# Refining an antibody Fv against the toxin YoeB

The target, bacterial toxin YoeB: MKISFLEDGWHDYLYWQTQDKKTLKRINQIIKDIQRNPFDGIGKPEPLKFDLSGLWSRRINQEHRLIYQVLDNEIIIIQCRYHY

The starting antibody Fv: VH: QVQLQQSDAELVKPGASVKISCKASGYVFKYDLAHWAKQKPEQGLEWIGYIFPYRGTAKYNEKFKGKATLTADKSSSTAYMQLNSLTSEDSAVYFCKRTDSPHWGQGTTLTVSS VL: DIQMTQSPASLSVSVGETVTITCRASENVQKLLAWYQQKQGKSPQLLVYAASYLADGVPSRFSGSGSGTQYSLKINSLQSEDFGSYYCQHGKGTPYTFGGGTRLEIK

This is the structural model for those sequences.
Amino acid sequence: MKISFLEDGWHDYLYWQTQDKKTLKRINQIIKDIQRNPFDGIGKPEPLKFDLSGLWSRRINQEHRLIYQVLDNEIIIIQCRYHY
Amino acid sequence: QVQLQQSDAELVKPGASVKISCKASGYVFKYDLAHWAKQKPEQGLEWIGYIFPYRGTAKYNEKFKGKATLTADKSSSTAYMQLNSLTSEDSAVYFCKRTDSPHWGQGTTLTVSS
Amino acid sequence: DIQMTQSPASLSVSVGETVTITCRASENVQKLLAWYQQKQGKSPQLLVYAASYLADGVPSRFSGSGSGTQYSLKINSLQSEDFGSYYCQHGKGTPYTFGGGTRLEIK
Repeated sequence: MKISFLEDGWHDYLYWQTQDKKTLKRINQIIKDIQRNPFDGIGKPEPLKFDLSGLWSRRINQEHRLIYQVLDNEIIIIQCRYHY
Repeated sequence: QVQLQQSDAELVKPGASVKISCKASGYVFKYDLAHWAKQKPEQGLEWIGYIFPYRGTAKYNEKFKGKATLTADKSSSTAYMQLNSLTSEDSAVYFCKRTDSPHWGQGTTLTVSS
Repeated sequence: DIQMTQSPASLSVSVGETVTITCRASENVQKLLAWYQQKQGKSPQLLVYAASYLADGVPSRFSGSGSGTQYSLKINSLQSEDFGSYYCQHGKGTPYTFGGGTRLEIK
């Protein structure tokens, strides 16, 4: 399963790398779990709707979500900071 | 509000090409797949393919490779489908849609007539 | 390719009855299944996404269920506006195949 970051997702990932290693570790656990099963697992996977239809979220913590898209054999990380 | 507005009905001769447009509004167009589907009169739906506007990359149902070409213009939030080498078998209503969304275009009727 | 077998192909029922339409996938689609309603001459409209999530504005008499290869759309206490065609579509991977459709007609 290929993992790709879009520009905002990569900026968010780098933010966590310098600002909060605990949150980064949680994000890494979530990404690993998405690779195992994109649609079920930790962080309460949910399909999004309205302006984010076709996308999925996982809870990083109370404040932050990881937003991703599932393509054939690829997971695209769109955002991993804030609520979309 | 989310809307998908397709271009008008087309009447074309066999062998021609046509380009159908789907203008999107009310959502972040570049992050969402724009899908296309075909429906012949009194028949079911066939999935043609999608365009991913952020990357400009498309995936096709094998049946439609060579027939359809999918593109997108992020600056105008518009998806396009070009259909080539038209025959009477291409006469249908064509829809654009988003992944798992209530938001479908209104459909574009293509009539290929000699 | 994942094939979607939808049944029944047509159904003639009365207002007030309960209807179940099924889709069987040729392989596990992991609940990535949508249901659409299409009225004659109109675009399809989403009823259910992710197997069981009801789209906004869809009456609660509609419900979706299923997992793996077996999925159902249930319509309780059928109303006159519910007649039309119904399609499932999987979202597991390309090609995102539709079911063959179910025409729901007034008896």

No experiments were involved: all structures and binding outcomes here are computational predictions. Residues prefixed H: or L: belong to the antibody's heavy or light chain, and unprefixed residues belong to YoeB. Numbering is sequential along each chain.

The site spanned a set of strands and their neighbouring loops. On the strands lay the nonpolar L71, I76 and I78 and the polar S4 and E74, met at the start by the heavy chain's first two complementarity-determining regions (CDRs). The loops presented F39, P47, K49, F50 and D72, mainly to the light chain. Each trial made a single swap in the parent, meaning the best design up to that point, and was judged against it.

## Trial 1: H:G56D

Think of H:G56D as a predicted upgrade to binding. Neither glycine nor aspartate at this CDR-H2 position kept up a contact with YoeB, but the antibody settled differently. H:F29 came against L55 and Y84, and H:K30 formed a salt bridge with D8. Meanwhile H:Y27 left D51, H:L33 left Q69 and H:F52 eased away from I76.

The benefit was presumably indirect. Replacing a flexible glycine can change a loop's preferred shape, though the contacts did not establish that cause. The variant became the parent.

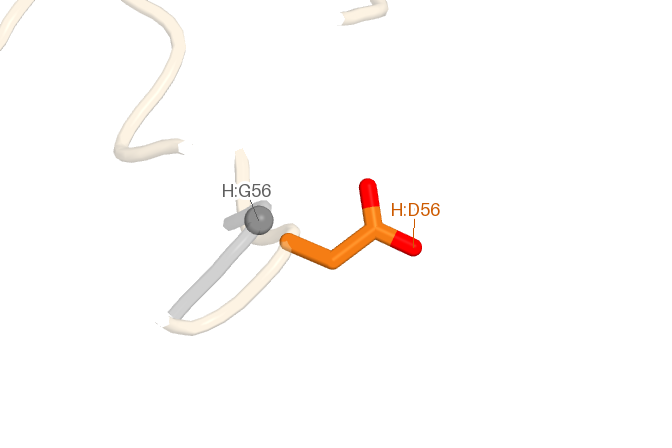
Close-up of H:G56D, with the old side chain gray and the new one orange; target residues, blue in these views, are too distant to be drawn here. Only one of the repeated predictions is pictured each time, with dashes for its possible hydrogen bonds; some don't hold up in repeat predictions, and the text doesn't count them.

## Trial 2: H:R55Y

For H:R55Y, the computed call was far worse. The CDR-H2 arginine had formed a salt bridge with E74, and with tyrosine in its place the complex could not be modelled reliably. Tyrosine cannot balance a carboxylate's charge, so losing that pairing was a plausible cause, although there was no trustworthy structure to confirm it. The arginine stayed.

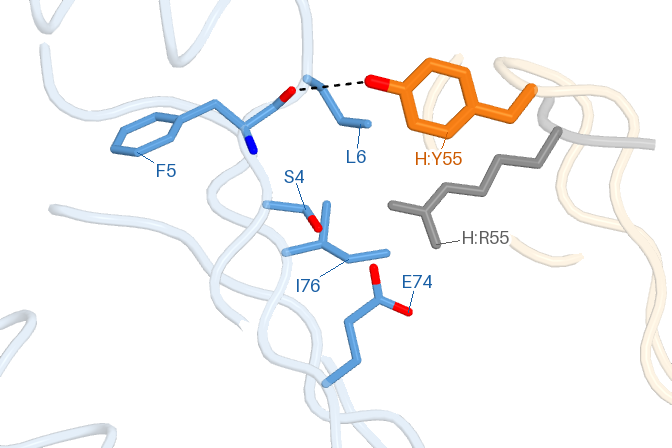
H:R55Y with target residues S4, F5, L6, E74 and I76.

## Trial 3: L:L32V

In the L:L32V variant, the predicted interaction with the target was strengthened. Leucine in CDR-L1 had rested against both F39 and W56, whereas the shorter valine kept only F39. Elsewhere, L:K92 gained contact with F39 and H:Y31 settled against D8, while H:L33 lost L71.

A smaller nonpolar group may have let the surrounding loops seat more comfortably beside these aromatic residues. The swap was carried forward alongside H:G56D.

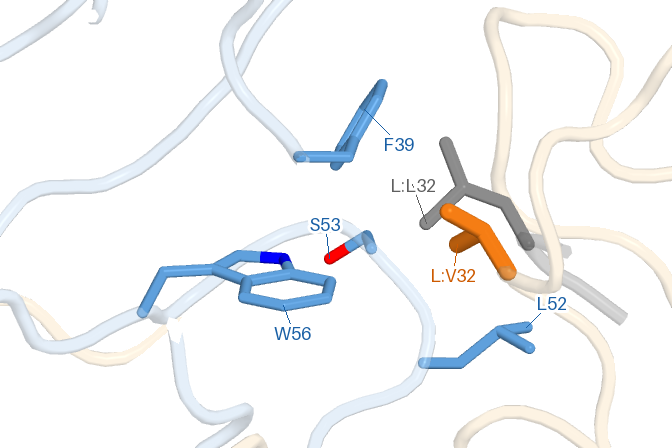
L:L32V with target residues F39, L52, S53 and W56.

## Trial 4: L:Y96N

The binder was altered by L:Y96N, and its modelled grip was greatly loosened. The CDR-L3 tyrosine had lain against S53. Asparagine instead hydrogen-bonded to D72, and the antibody moved on the target. H:L33 and H:F52 picked up L71 and I76, but H:K30 lost its salt bridges to E7 and D8, and H:Y31 its hydrogen bond to D8.

The ring probably supplied bulk that held the docking arrangement, which a new hydrogen bond could not replace. The parent was retained.

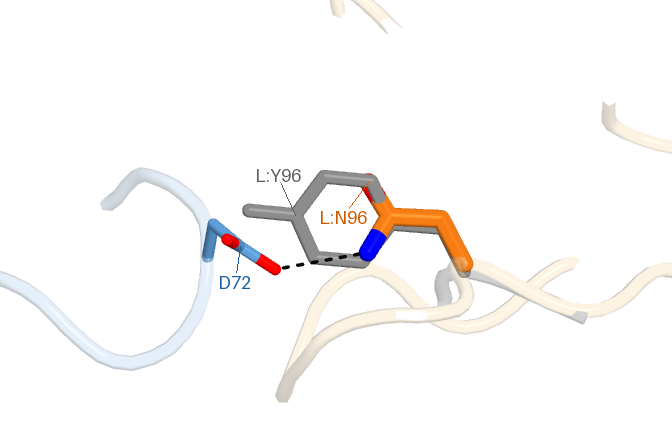
L:Y96N with target residue D72, the old binder superimposed on the new pose.

## Trial 5: H:S101I

By the model's reckoning, H:S101I bound about as well as the parent. Serine in CDR-H3 had only grazed F50, and isoleucine found no lasting partner, although H:F52 closed on I76 elsewhere. Added hydrophobic surface seemingly offered little where it was not buried against the target. The swap was not adopted.

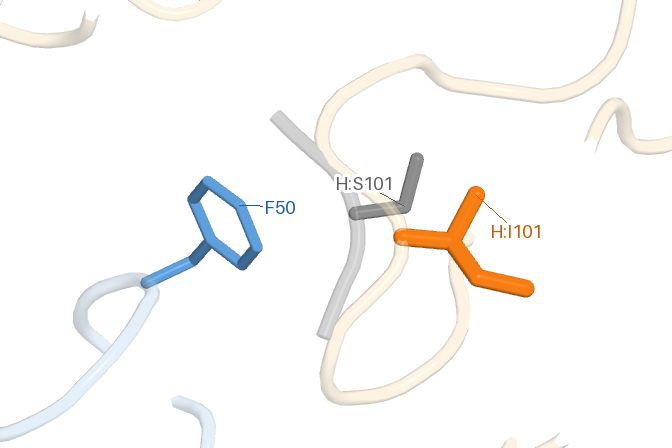
H:S101I with target residue F50.

## Trial 6: H:D100N

Think of H:D100N as a large downgrade to predicted binding. The CDR-H3 aspartate had made light contact with K49, F50 and Y84, while asparagine merely brushed S53. H:F52 gained I76 and L:D56 gained F50, but the H:K30 salt bridges to E7 and D8 disappeared.

Asparagine is close to aspartate in size but uncharged. The result therefore suggested that the negative charge mattered, perhaps by attracting K49 or by organising the loop. The aspartate was kept.

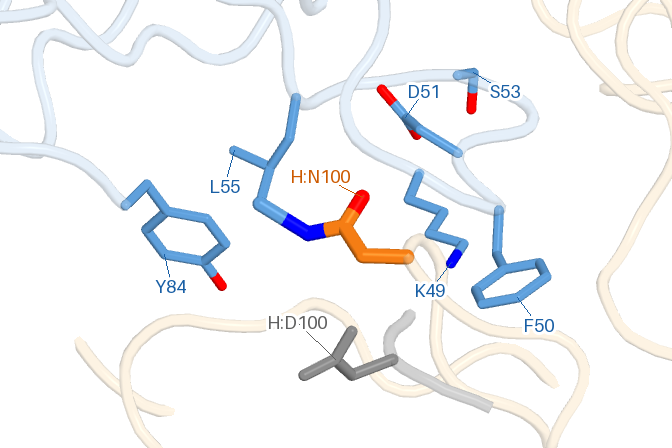
H:D100N with target residues K49, F50, D51, S53, L55 and Y84.

## Trial 7: L:G91N

The model's call on L:G91N was worse. Glycine in CDR-L3 had sat at the edge of contact with L52 and S53. Asparagine engaged neither, and the antibody was repositioned. H:Y27, H:L33 and H:F52 gained D51, L71 and I76 respectively, while H:K30 and H:Y31 lost their hold on D8.

There may have been no room for a side chain so near the target loop, or the CDR may have needed glycine's backbone freedom. The parent stood.

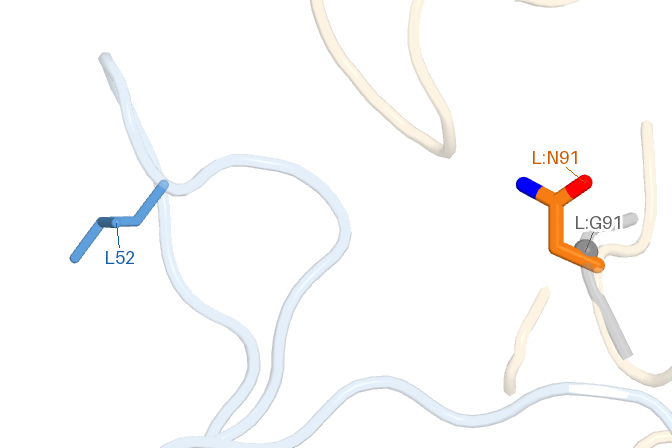
L:G91N with target residue L52.

## Trial 8: H:P102R

In the H:P102R variant, the computed interaction was severely weakened. Both proline and arginine at this CDR-H3 position lay against F50. H:T99 even gained a backbone hydrogen bond to L52, and H:F52 reached I76. However, the links from H:K30 to E7 and D8 and from H:Y31 to D8 broke, and H:R55 approached the similarly charged K2.

Proline probably offered a rigid loop and a compact nonpolar face that a long, charged side chain could not reproduce. It remained in place.

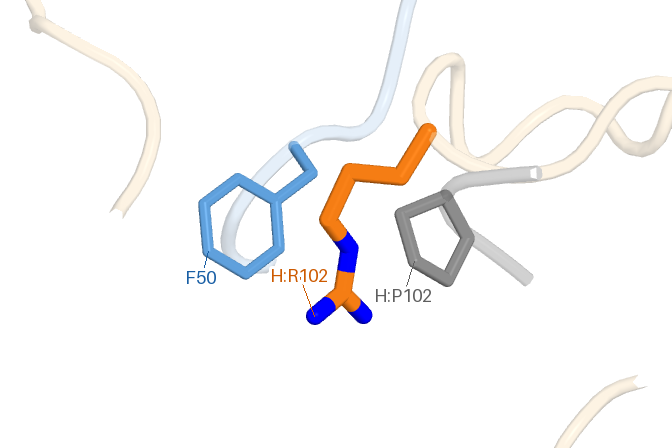
H:P102R with target residue F50.

## Trial 9: H:P53T

The swap H:P53T left the predicted grip about as it was. Neither residue at this CDR-H2 position engaged YoeB consistently, and the only new contact was between the adjacent H:F52 and I76. Unlike the proline facing F50, this one appeared replaceable, but with nothing gained the parent was unchanged.

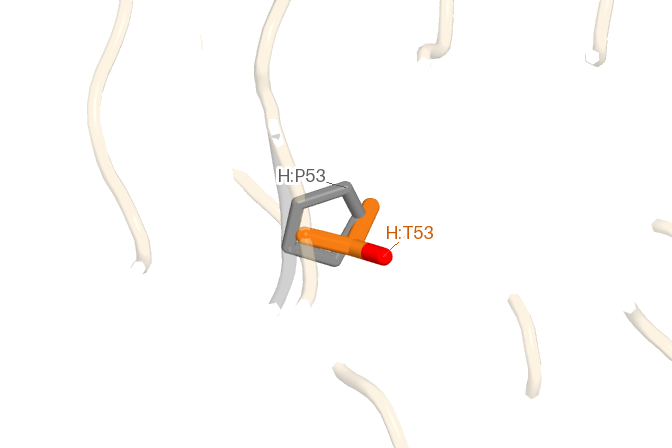
H:P53T, with no target residue near enough to be drawn.

## Trial 10: L:V32I

By the model's reckoning, L:V32I was a weaker binder than the parent. Isoleucine kept valine's contact with F39 and extended to W56, as leucine once had. L:D56 gained F50, but H:Y31 lost its packing against D8 and L:Y49 drew away from K49.

Both larger side chains had now reached W56, and both had fared worse than valine. This supported the inference that the space suited a small residue and that extra bulk disturbed the fit elsewhere. Valine stayed.

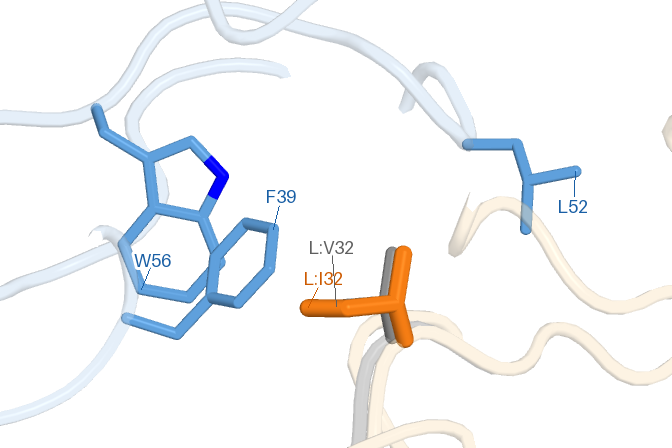
L:V32I with target residues F39, L52 and W56.

## Trial 11: L:K92R

Think of L:K92R as a neutral swap for predicted binding. Lysine and arginine in CDR-L3 both lay against F39, and no other contact changed. Each offers a long aliphatic stem and a positive tip, which apparently served equally well beside the ring. The parent kept its lysine.

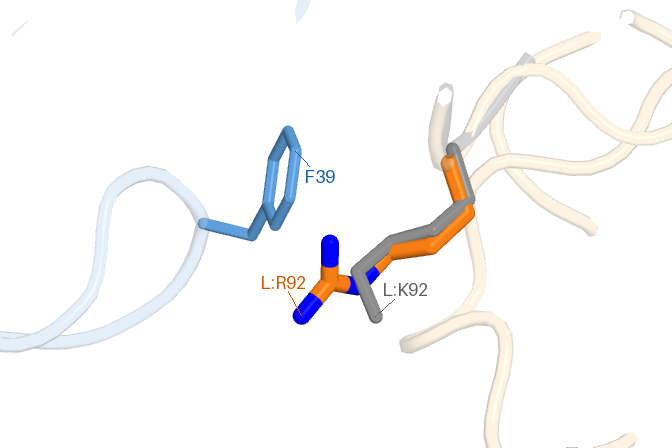
L:K92R with target residue F39.

## Trial 12: L:G91L

For L:G91L, the computed call was worse. Leucine gave up glycine's slight contact with L52 and S53, and the docking changed again. H:Y27 met D51, H:F52 met I76 and H:T99 met G54, at the expense of the H:K30 salt bridges and the H:Y31 hydrogen bond to D8.

Polar and nonpolar replacements had behaved alike, pointing to space or backbone shape as the likely constraint. Glycine was retained.

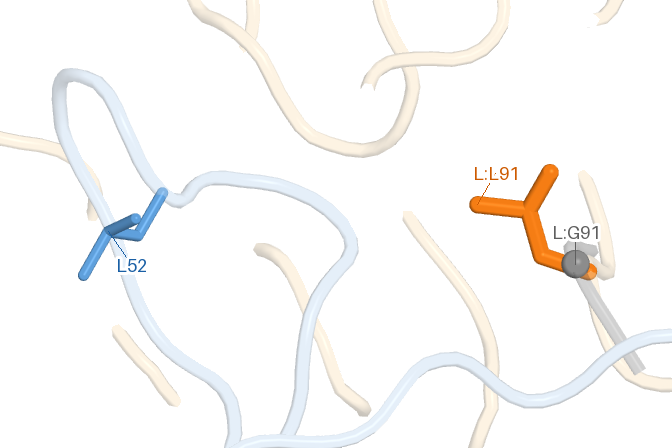
L:G91L with target residue L52.

## Trial 13: L:Y53R

In the L:Y53R variant, the modelled interaction was weakened. The CDR-L2 tyrosine had rested on P47. Arginine kept that contact and added a salt bridge to E46, but H:P102 lost F50 and L:Y49 lost K49.

Aromatic rings pair well with proline, and a salt bridge open to water often yields little. The trade probably cost more in packing than it returned in charge attraction, and it was not adopted.

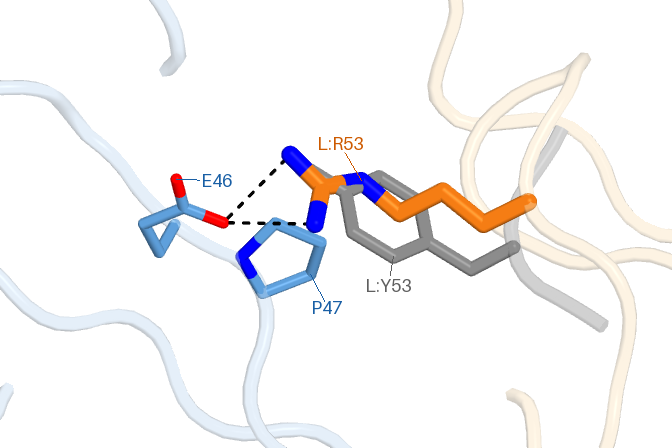
L:Y53R with target residues E46 and P47.

## Trial 14: H:D100V

The binder was altered by H:D100V, and its predicted hold was loosened sharply. Aspartate's light contacts with K49, F50 and Y84 gave way to a hydrogen bond from the valine backbone to S53. H:L33 and H:F52 gained L71 and I76, but H:K30 again parted from E7 and D8, and H:R55 neared K2.

Two quite different uncharged residues had produced similar losses, strengthening the case for the carboxylate. The parent stood.

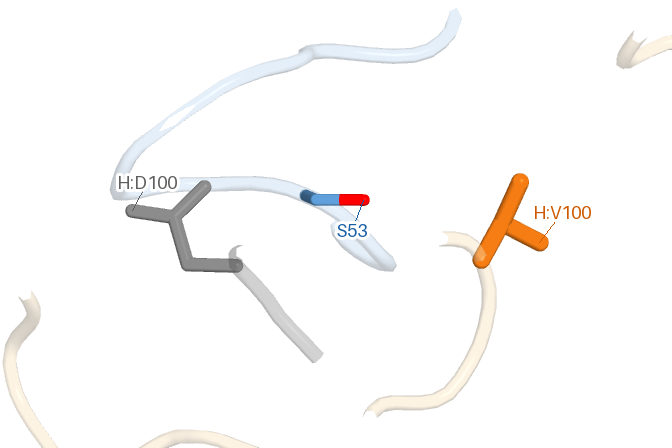
H:D100V with target residue S53, the old binder superimposed on the new pose.

## Trial 15: H:F52W

By the model's reckoning, H:F52W was a stronger binder than the parent. Phenylalanine in CDR-H2 had only skimmed L6, Q69 and I76, whereas tryptophan made full contact with L6, L71 and I76. H:Y31 exchanged its contact with L6 and hydrogen bond to D8 for packing against L55 and a hydrogen bond to Y84.

The larger indole appeared to cover a hydrophobic patch that phenylalanine had underfilled. The gain came even though H:K30 lost D8 and H:R55 moved near K2, so neither event alone could explain the earlier setbacks. The swap was carried forward.

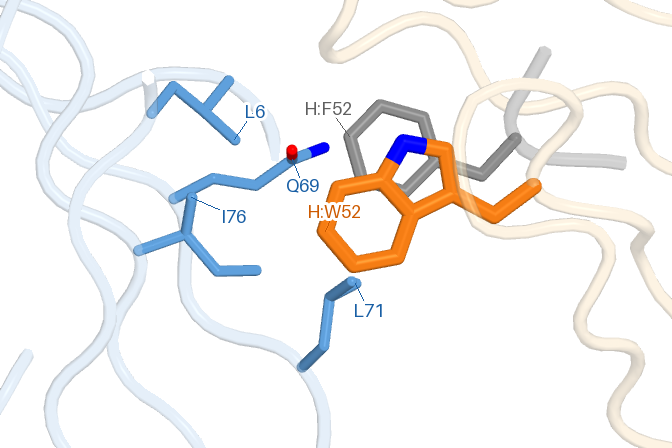
H:F52W with target residues L6, Q69, L71 and I76.

## The design with H:G56D, L:L32V and H:F52W

The best design combined these three swaps. It was predicted to bind far better than the start, and its interface was modelled with confidence.

Its sequence: VH: QVQLQQSDAELVKPGASVKISCKASGYVFKYDLAHWAKQKPEQGLEWIGYIWPYRDTAKYNEKFKGKATLTADKSSSTAYMQLNSLTSEDSAVYFCKRTDSPHWGQGTTLTVSS VL: DIQMTQSPASLSVSVGETVTITCRASENVQKVLAWYQQKQGKSPQLLVYAASYLADGVPSRFSGSGSGTQYSLKINSLQSEDFGSYYCQHGKGTPYTFGGGTRLEIK

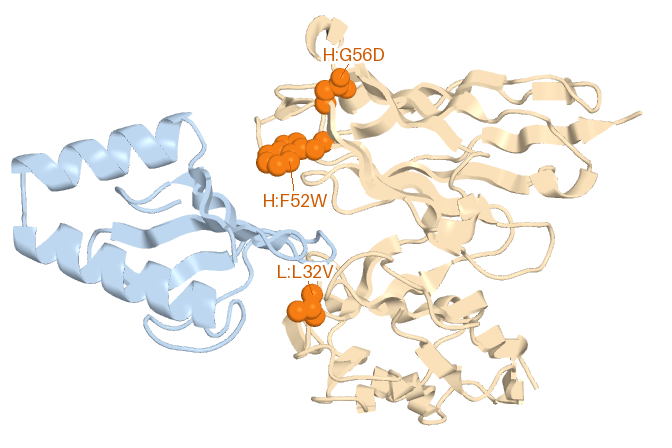
The whole final complex, with YoeB pale blue, the antibody pale orange and the side chains that differ from the start as orange spheres.

## What YoeB wants from a binder

The predictions favored a large aromatic at H:52 over L6, L71 and I76, but a small nonpolar residue at L:32 beside F39. They also favored tyrosine at L:53 against P47, tyrosine at L:96 and glycine at L:91 near L52, and proline at H:102 against F50.

Among charged residues, they favored H:R55 opposite E74 and H:D100, which formed a salt bridge with K49 in the final model. Aspartate was preferred to glycine at H:56, apparently indirectly. Positions H:53, H:101 and L:92 tolerated the swaps tried. H:K30 with E7, H:Y31 with L55, I78 and Y84, and L:T94 with D72 also supported the final interface, though these positions were never varied.

The changes to avoid, on these predictions, were removing the charge at H:55 or H:100, enlarging L:32 or L:91, and trading well-placed rings for flexible polar side chains. A new hydrogen bond or salt bridge was not enough to improve modelled binding when the surrounding fit suffered.